The starting design is a nanobody directed at a bacterial methylated-DNA--protein-cysteine methyltransferase, a DNA repair protein. All structures and binding effects described here are predicted by computation; none has been measured.

Target sequence: MKPTTHRVKATVLSPLGPLLLAATPSGLSGVWFMDQRHLPAEREVQDWTPVRDNAILNTAADQLTAFFAHRLNRFDLPLDLSAGTAFQSSVWRALLDIPFGQTRSYGELARAIGKPAAVRAVGAAIGRNPLGIVVPCHRVIGAQGALTGYAGGLDRKAALLRLEGALIDKAHQSQGQTTSTGHPAAQPLPAH

Starting nanobody: QVQLQESGGGLVQPGGSLRLSCAASGRIDSDYVLSWFRQAPGKEREFVATAWWSSDDTFYADSVQGRFTVSRDNAKNTVYLQMNSLKPEDTAVYYCAIARILSYLGSDVYWGQGTQVTVSS

Here is the predicted structure of the unmutated complex.
Amino acid sequence: MKPTTHRVKATVLSPLGPLLLAATPSGLSGVWFMDQRHLPAEREVQDWTPVRDNAILNTAADQLTAFFAHRLNRFDLPLDLSAGTAFQSSVWRALLDIPFGQTRSYGELARAIGKPAAVRAVGAAIGRNPLGIVVPCHRVIGAQGALTGYAGGLDRKAALLRLEGALIDKAHQSQGQTTSTGHPAAQPLPAH
Amino acid sequence: QVQLQESGGGLVQPGGSLRLSCAASGRIDSDYVLSWFRQAPGKEREFVATAWWSSDDTFYADSVQGRFTVSRDNAKNTVYLQMNSLKPEDTAVYYCAIARILSYLGSDVYWGQGTQVTVSS
């Protein structure tokens, strides 16, 4: 039996609710909303060491602060994804290739990892992403832009996509952008 | 620098409503996050709801989703928790907490003194 990898933890208050952060000596190993699906087992988390001053967790909190402040669009810190299966890790690493402000479908992600028939399994692996926000599973959406699932809840997924400018109106209706001072010449009334 | 005072707790029958207030004395910047927590006897303090001070975005624990609503009045430096359809399981001391984004919960957060909510027939 191998020794359990040492983990440190801290809870931080985010605009979307409290986050549990975790790290190993190899890097950031967890970012979870405290009320999300697929949290690590409570007994497992109890064994992790609470910290108030850890270099990896401080870097993660600083970059998350910058992300929410619209000053960062790419996380740059060591990540430890080794707790996942080989398949899960391949999915999570493919998520890292989705740029800030963009989205991909589940099918596109399945094709990107060379497993186009495994869309359901890809969706399951996405739902167990241990590094919310930092590994951007919120950037994966369904056909025609549907927000089909998110371990932290669809309200949080929508908020993250809005922050990134990736949740936009379809070009279907009004030219409702405000001009810098003028008015649109003739705005149609909103439907319903 | 910031001091918080909760009010509005009390005794209420199941199915009833209460509105809690959290008044802040001191400066609240737009990068602050306000959260409500609660602690029932013998239990850990648990998250209830959060609001981003500069946004309309709000988020709730599953146990209160659809029953509780957070709102704020920036002119009064006050945040409210409207609690509807109350259940005996909602009995707890309710705390408001305010901090800058990504503050560590154990050290960099301003906490109120708490207000008791009791739901019993």
């Amino acid at each position: 039996m191998k020794p359990t990898t040492h983990r440190v933890k801290a809870t931080v208050l985010s605009p979307l609710g409290p986050l549990l952060l975790a790290a190993t000596p190899s890097g950031l190993s967890g970012v979870w909303f405290m009320d999300q699906r697929h949290l690590p087992a409570e007994r497992e988390v109890q064994d992790w060491t609470p910290v108030r001053d850890n270099a990896i967790l401080n870097t993660a909190a600083d970059q998350l602060t910058a992300f929410f402040a619209h000053r960062l669009n790419r996380f740059d810190l060591p990540l430890d994804l080794s707790a996942g299966t080989a398949f899960q890790s391949s999915v999570w690493r493919a998520l890292l290739d989705i740029p800030f402000g963009q989205t991909r479908s589940y099918g596109e992600l399945a094709r990107a990892i060379g497993k186009p028939a495994a869309v359901r399994a890809v969706g399951a692996a996405i739902g167990r992403n241990p590094l919310g926000i930092v590994v951007p599973c919120h950037r994966v959406i369904g056909a025609q832009g549907a927000l089909t699932g998110y371990a932290g809840g669809l309200d949080r997924k929508a908020a993250l996509l809005r922050l990134e400018g990736a949740l936009i109106d379809k070009a279907h209706q009004s030219q409702g952008q405000t001009t810098s001072t003028g008015h649109p010449a003739a705005q149609p009334l909103p439907a319903h | 620098q910031v001091q918080l005072q909760e009010s509005g707790g009390g005794l209420v029958q199941p199915g009833g409503s209460l509105r809690l207030s959290c008044a802040a004395s001191g400066r609240i910047d737009s990068d602050y996050v306000l959260s409500w927590f609660r602690q029932a006897p013998g239990k850990e303090r648990e998250f209830v709801a959060t609001a981003w001070w500069s946004s309309d975005d709000t988020f709730y624990a599953d146990s209160v989703q659809g029953r509780f609503t957070v709102s704020r009045d920036n002119a009064k430096n006050t945040v409210y928790l409207q609690m509807n359809s109350l259940k005996p399981e909602d009995t707890a001391v309710y705390y408001c907490a305010i901090a800058r984004i990504l503050s560590y919960l154990g050290s960099d957060v301003y906490w109120g003194q708490g207000t008791q909510v009791t739901v019993s027939s």

Numbering runs sequentially along each chain, not by an antibody scheme. The nanobody's CDR3 lies along a target strand, forming backbone hydrogen bonds with T11 and L13, while its L102 reaches the helix bearing target L64, T65 and F68. CDR1, CDR2 and framework residues cover the target loop from S14 to G17 and the adjoining P18. Each variant is built on, and compared with, the best design so far, called the incumbent.

## Variant 1: L102Y+L105V

Binder L102 packs against target V12, S14, L64, T65 and F68, and binder L105 against T11. Swapping in L102Y+L105V gives a much weaker predicted binder, and the starting design remains the incumbent. Y102 additionally reaches target P15 and L19, and V105 reaches V12 and L13, so lost contacts do not explain the result. The tyrosine may be too bulky for the space between strand and helix, although neither mutation is tested alone.

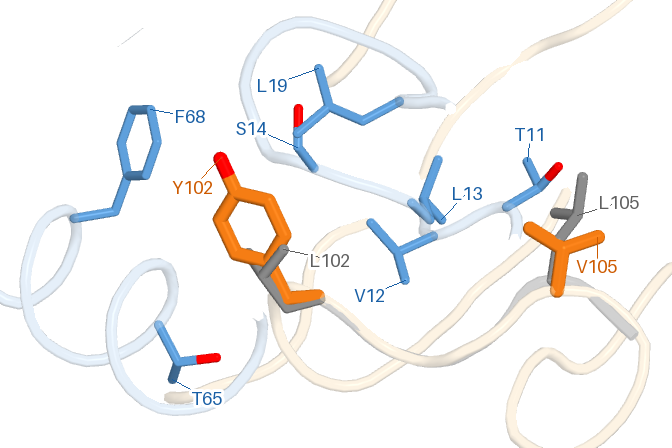
L102Y+L105V near target T11, V12, L13 and F68, with old side chains gray, new ones orange and target residues blue. In every panel, a dashed line is a polar contact in that particular model; the text follows the consensus of the predictions, so the two can differ.

## Variant 2: Y104K

Binder Y104 lies against target A10, V12 and R52 and hydrogen-bonds to N58. Owing to Y104K, the modelled complex weakens, and the mutation is dropped. The lysine makes only a hydrogen bond to the backbone of target R52. A flexible, charged chain is probably a poor substitute for a ring that both covers nonpolar surface and presents a hydroxyl.

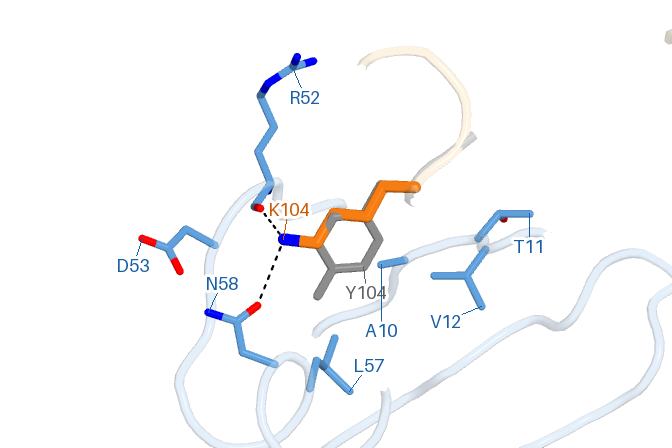
Y104K beside target A10, V12, R52 and N58.

## Variant 3: W52Q+I101G+L105I

Binder W52 contacts target P15 and F68, binder I101 contacts P15, and binder L105 rests on T11. The binder with W52Q+I101G+L105I is a stronger predicted hit and becomes the incumbent. Q52 retains only P15 and G101 scarcely meets the target, but I105 extends its packing to V12, L13 and P18. Binder D31 also gains a salt bridge to target R71. Isoleucine's β-branched shape suits strands, and shedding bulk at 52 and 101 may let the loops settle, but the credit cannot be divided.

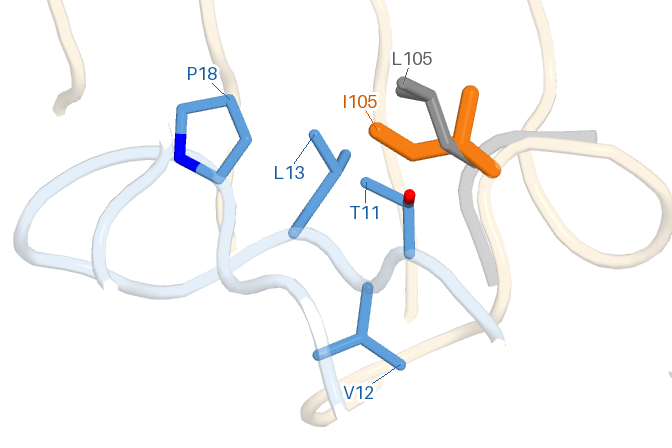
L105I with target T11, V12, L13 and P18.

## Variant 4: V33F+L102I

In the incumbent, binder V33 touches only target P15, while binder L102 sits between strand and helix, its backbone now hydrogen-bonded to T65. If V33F+L102I is introduced, the predicted verdict is improvement, and both mutations are carried forward. F33 spans target L13, S14 and P15, I102 adds A61, and binder T50 gains a hydrogen bond to the P15 backbone, though binder Y104 loses one to the N58 backbone. Fuller coverage of the loop and a better fit against the helix could both contribute.

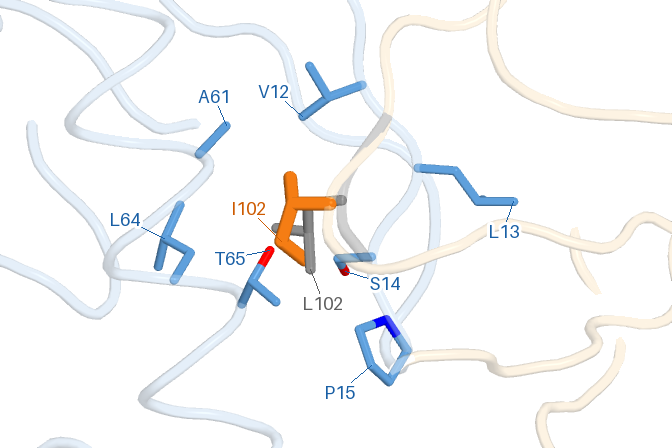
L102I among target V12, S14, A61, L64 and T65.

## Variant 5: I102V

Binder I102 packs against target V12, S14, A61, L64, T65 and F68. I102V is expected to improve binding, and this variant takes over as incumbent. Valine gives up packing on T65 but keeps the other contacts and the backbone hydrogen bond. Since removing a single carbon helps, the pocket is probably tight and best filled by a compact side chain.

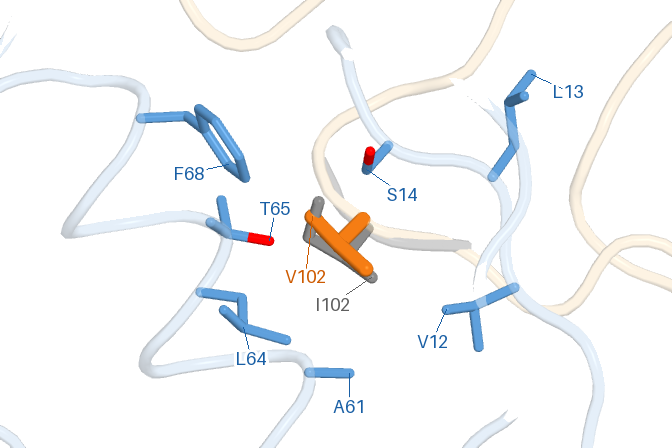
I102V among target V12, A61, L64, T65 and F68.

## Variant 6: Q52N+A97S

Binder Q52 rests on target P15, and binder A97 only grazes L13. With Q52N+A97S swapped in, the binder ends up weaker in the prediction, so neither is kept. S97 remains marginal, N52 hardly reaches P15, and binder T50 loses its hydrogen bond to that proline's backbone. The shorter amide may leave the loop less well supported, though the serine could share responsibility.

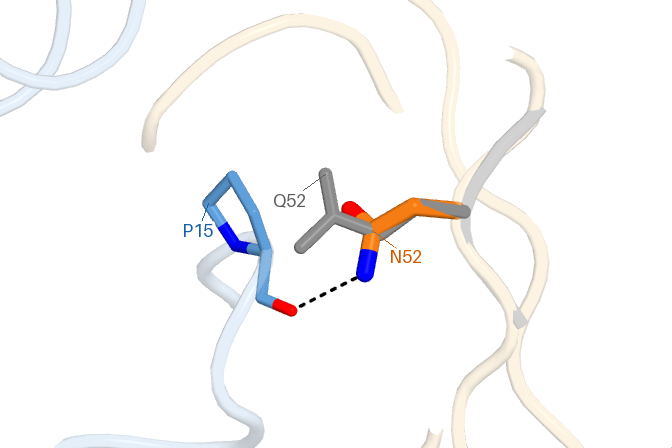
Q52N near target P15, with the old binder laid onto the new pose.

## Variant 7: D57Y+V102F+I105L

Binder D57 hydrogen-bonds to target H70, V102 occupies the pocket beside the helix, and I105 covers target T11 to L13 and P18. Under D57Y+V102F+I105L, the computed complex weakens sharply, and the incumbent stands. Y57 trades the hydrogen bond for packing on target P15, L16 and A159. F102 leaves V12 and reaches P15 and L19, while L105 loses V12 and P18. Crowding by a ring at 102 would agree with variant 1, but the other mutations may also be costly.

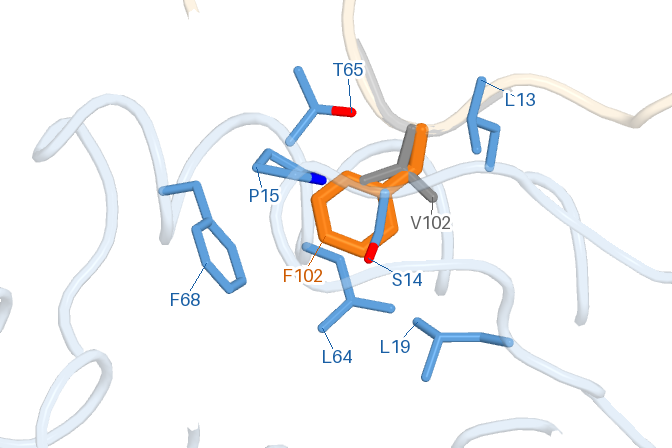
V102F among target S14, P15, L19, L64 and F68.

## Variant 8: D31S+F33S+S103Y

Binder D31 pairs with target R71, F33 covers L13 to P15, and S103 bonds to L13 backbone to backbone. The binder carrying D31S+F33S+S103Y is a far weaker predicted hit and is set aside. It cannot be placed reliably on the target, so its contacts are unknown. Removing a charge and a ring while adding bulk at the paired strand plausibly disturbs several supports at once.

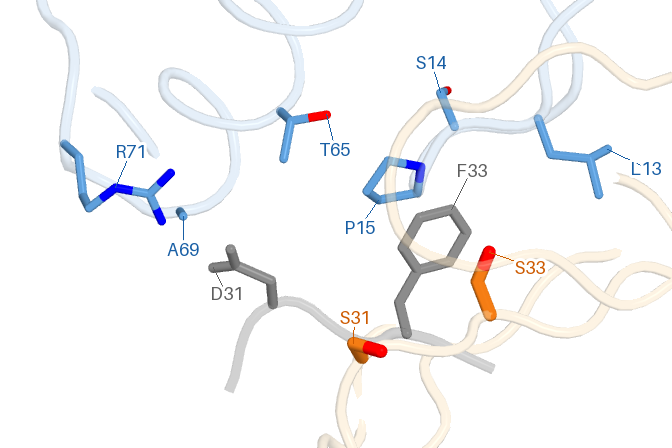
D31S+F33S with target L13, S14, P15 and R71.

## Variant 9: F59N+A97K+Y104K

Binder F59 packs on target L16, D155, R156 and A159, A97 lies at the fringe of L13, and Y104 covers A10, V12 and R52. With F59N+A97K+Y104K, the predicted verdict is severe impairment, leaving the incumbent in place. No dependable binding mode emerges. Y104K was already unfavorable alone, and losing another aromatic while putting a charge near target L13 probably compounds the damage.

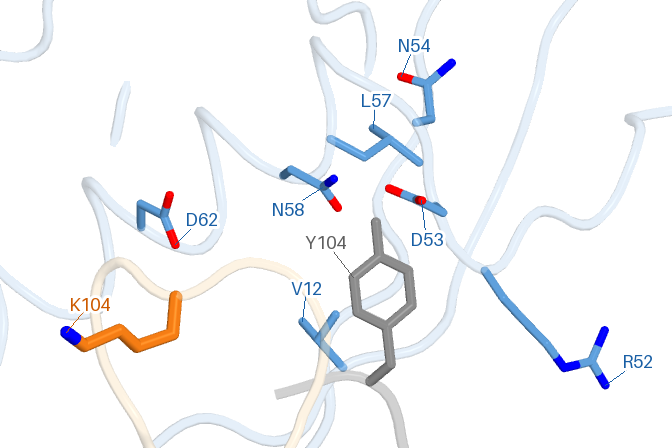
Y104K near target V12, R52 and N58, with the variant laid onto the earlier design's pose.

## Variant 10: Y104M+V109W

Binder Y104 combines packing with its hydrogen bond to target N58, and binder V109 touches L13. Y104M+V109W is expected to weaken binding greatly and is not adopted. M104 packs on target A10, V12, L57 and N58 without the hydrogen bond. W109 contacts V12 and L13, both of which binder I105 loses, suggesting that the tryptophan displaces a well-fitted neighbor.

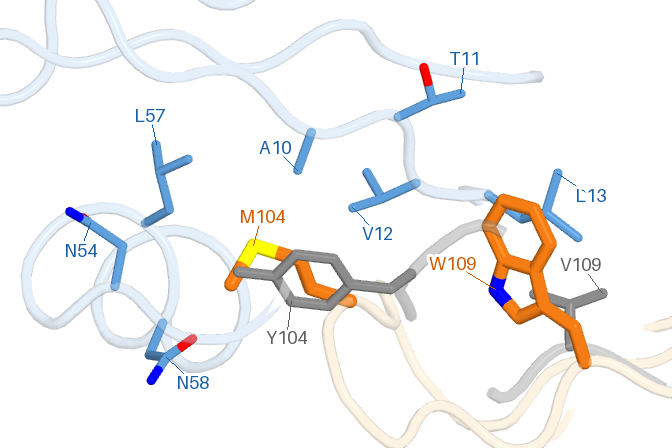
Y104M+V109W with target A10, V12, L13, L57 and N58.

## Variant 11: T50H

Binder T50 packs on target P15 and hydrogen-bonds to its backbone. Swapping in T50H leaves a much weaker predicted binder, and threonine stays. The histidine still touches P15 but bonds to the backbone of target G17 instead. New contacts elsewhere, and relief of the like-charge pairing between binder D62 and target D155, do not compensate. The larger ring probably shifts how the nanobody sits on the loop.

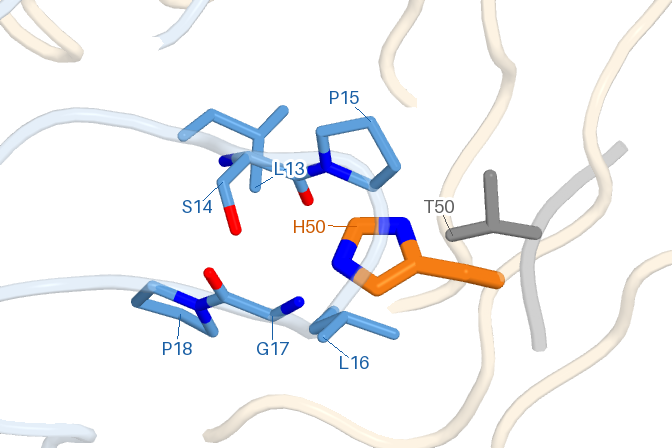
T50H against target P15, L16, G17 and P18.

## Variant 12: V109R

Binder V109 makes nonpolar contact with target L13. Owing to V109R, the modelled complex weakens considerably, so the incumbent is retained. The arginine finds no stable partner on the target. Binder D57 gains a salt bridge to target R162, but binder D31 loses R71 and binder T50 loses P15. A long, charged chain appears to suit this nonpolar edge poorly and to unsettle the wider interface.

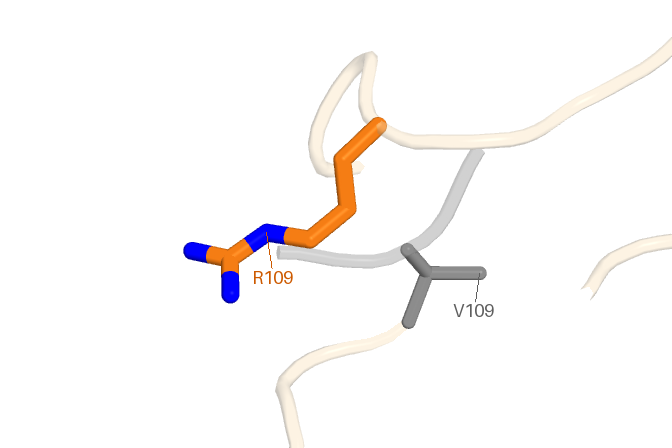
V109R, with the old binder laid onto the new pose and no target residue close enough to be drawn.

## Variant 13: V102L

Binder V102 contacts target V12, S14, A61, L64 and F68. The binder with V102L is a weaker predicted hit than the incumbent, and valine is kept. Leucine touches the same residues and preserves the backbone hydrogen bond to T65, so the contacts alone offer no explanation. Together with variant 5, the result suggests that the pocket prefers the smaller side chain.

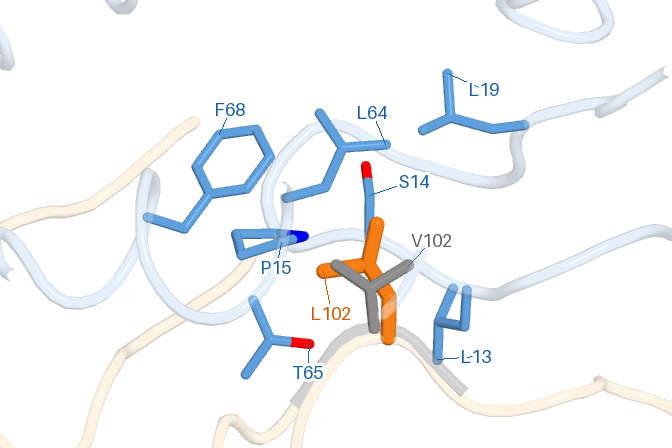
V102L among target S14, L64, T65 and F68.

## Variant 14: F33K+S35G+V102I

Binder F33 covers target L13 to P15, S35 just brushes L13 and S14, and V102 fills the pocket. If F33K+S35G+V102I is introduced, binding is predicted to be heavily impaired, and none is carried forward. The modelled placement is too uncertain to assign contacts. Isoleucine at 102 was compatible with a defined interface in variant 4, so suspicion falls mainly on the charge at 33 or the flexible glycine at 35.

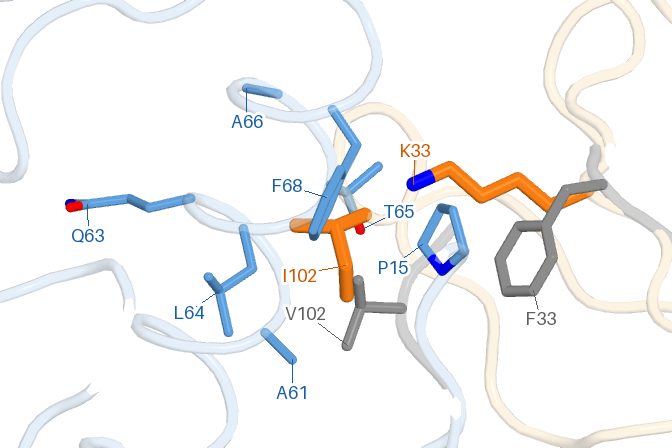
F33K+V102I near target P15, A61, L64 and F68, with the variant laid onto the earlier design's pose.

## Variant 15: D57A+Y104L

Binder D57 and Y104 hydrogen-bond to target H70 and N58 respectively, and Y104 also packs on A10, V12 and R52. D57A+Y104L is expected to weaken binding substantially, and the incumbent is unchanged. A57 has no persistent contact, L104 keeps only V12, and binder T50 comes away from target P15. As with methionine, nonpolar character alone seems insufficient at 104, although the lost aspartate may matter too.

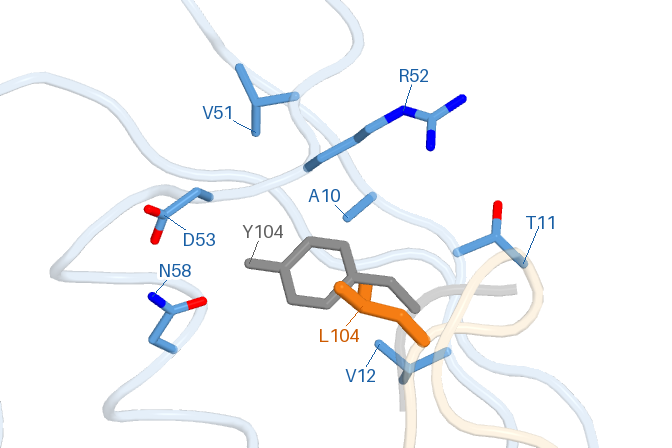
Y104L beside target A10, V12, R52 and N58.

## Variant 16: F33V+F59L

Binder F33 spans target L13 to P15, and binder F59 bridges L16 and the helix bearing D155, R156 and A159. Swapping in F33V+F59L yields a weaker predicted binder, and both phenylalanines stay. V33 loses L13, while L59 keeps only L16 and R156. Binder D31 also loses its salt bridge, though binder D57 gains one to target R162. The smaller side chains probably cover these surfaces less completely than the rings.

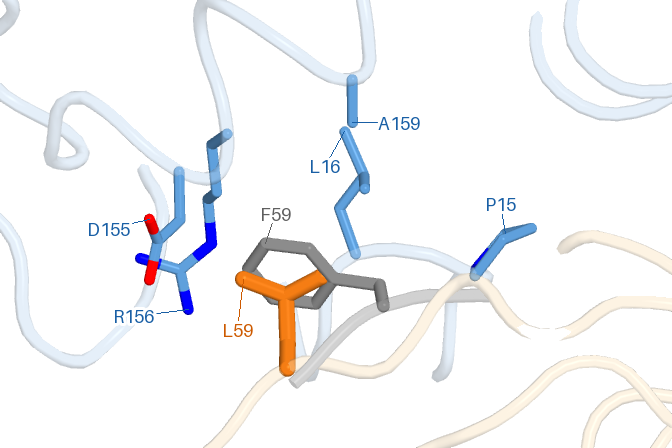
F59L with target L16, D155, R156 and A159.

## What the target asks of a binder

The best design overall is variant 5, which carries V33F+W52Q+I101G+L102V+L105I relative to the start. It is predicted to bind far better than the starting nanobody, through a confidently modelled interface.

Final sequence: QVQLQESGGGLVQPGGSLRLSCAASGRIDSDYFLSWFRQAPGKEREFVATAQWSSDDTFYADSVQGRFTVSRDNAKNTVYLQMNSLKPEDTAVYYCAIARGVSYIGSDVYWGQGTQVTVSS

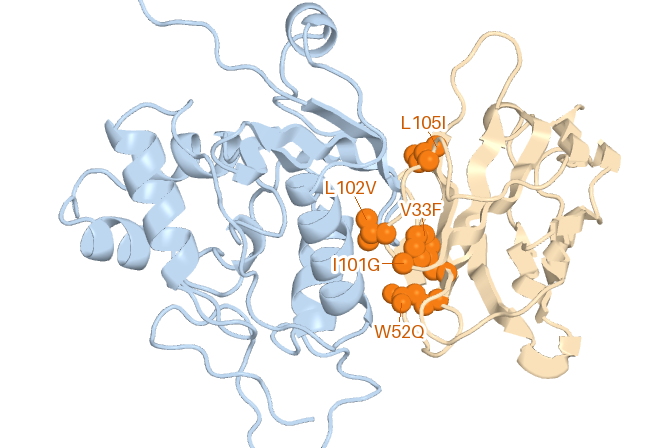
The whole final complex, with the target pale blue, the binder pale orange and side chains that differ from the start as orange spheres.

The predictions favor a CDR3 that pairs with the target strand, through the backbones of binder S103 and I105 to target L13 and T11. Binder position 102 is best served by a compact nonpolar residue in the pocket between V12 and the helix, with valine preferred to isoleucine or leucine. Position 104 favors tyrosine, which packs while hydrogen-bonding to target N58. Isoleucine at 105 and valine at 109 cover target L13, although the isoleucine was never tested alone.

Around the target's P15 loop, the predictions favor a small hydrogen-bonding threonine at binder position 50 and, on evidence from combined mutations, phenylalanines at 33 and 59 and glutamine at 52. Binder F37 and F47 pack on target P18 but were not varied, and binder D31 and D57 supply polar contacts to R71 and H70. The changes to avoid, on these predictions, are larger side chains at 50 and 102, positive charge at 104 or 109, and loss of the aromatic rings, even when the replacement appears to make new contacts.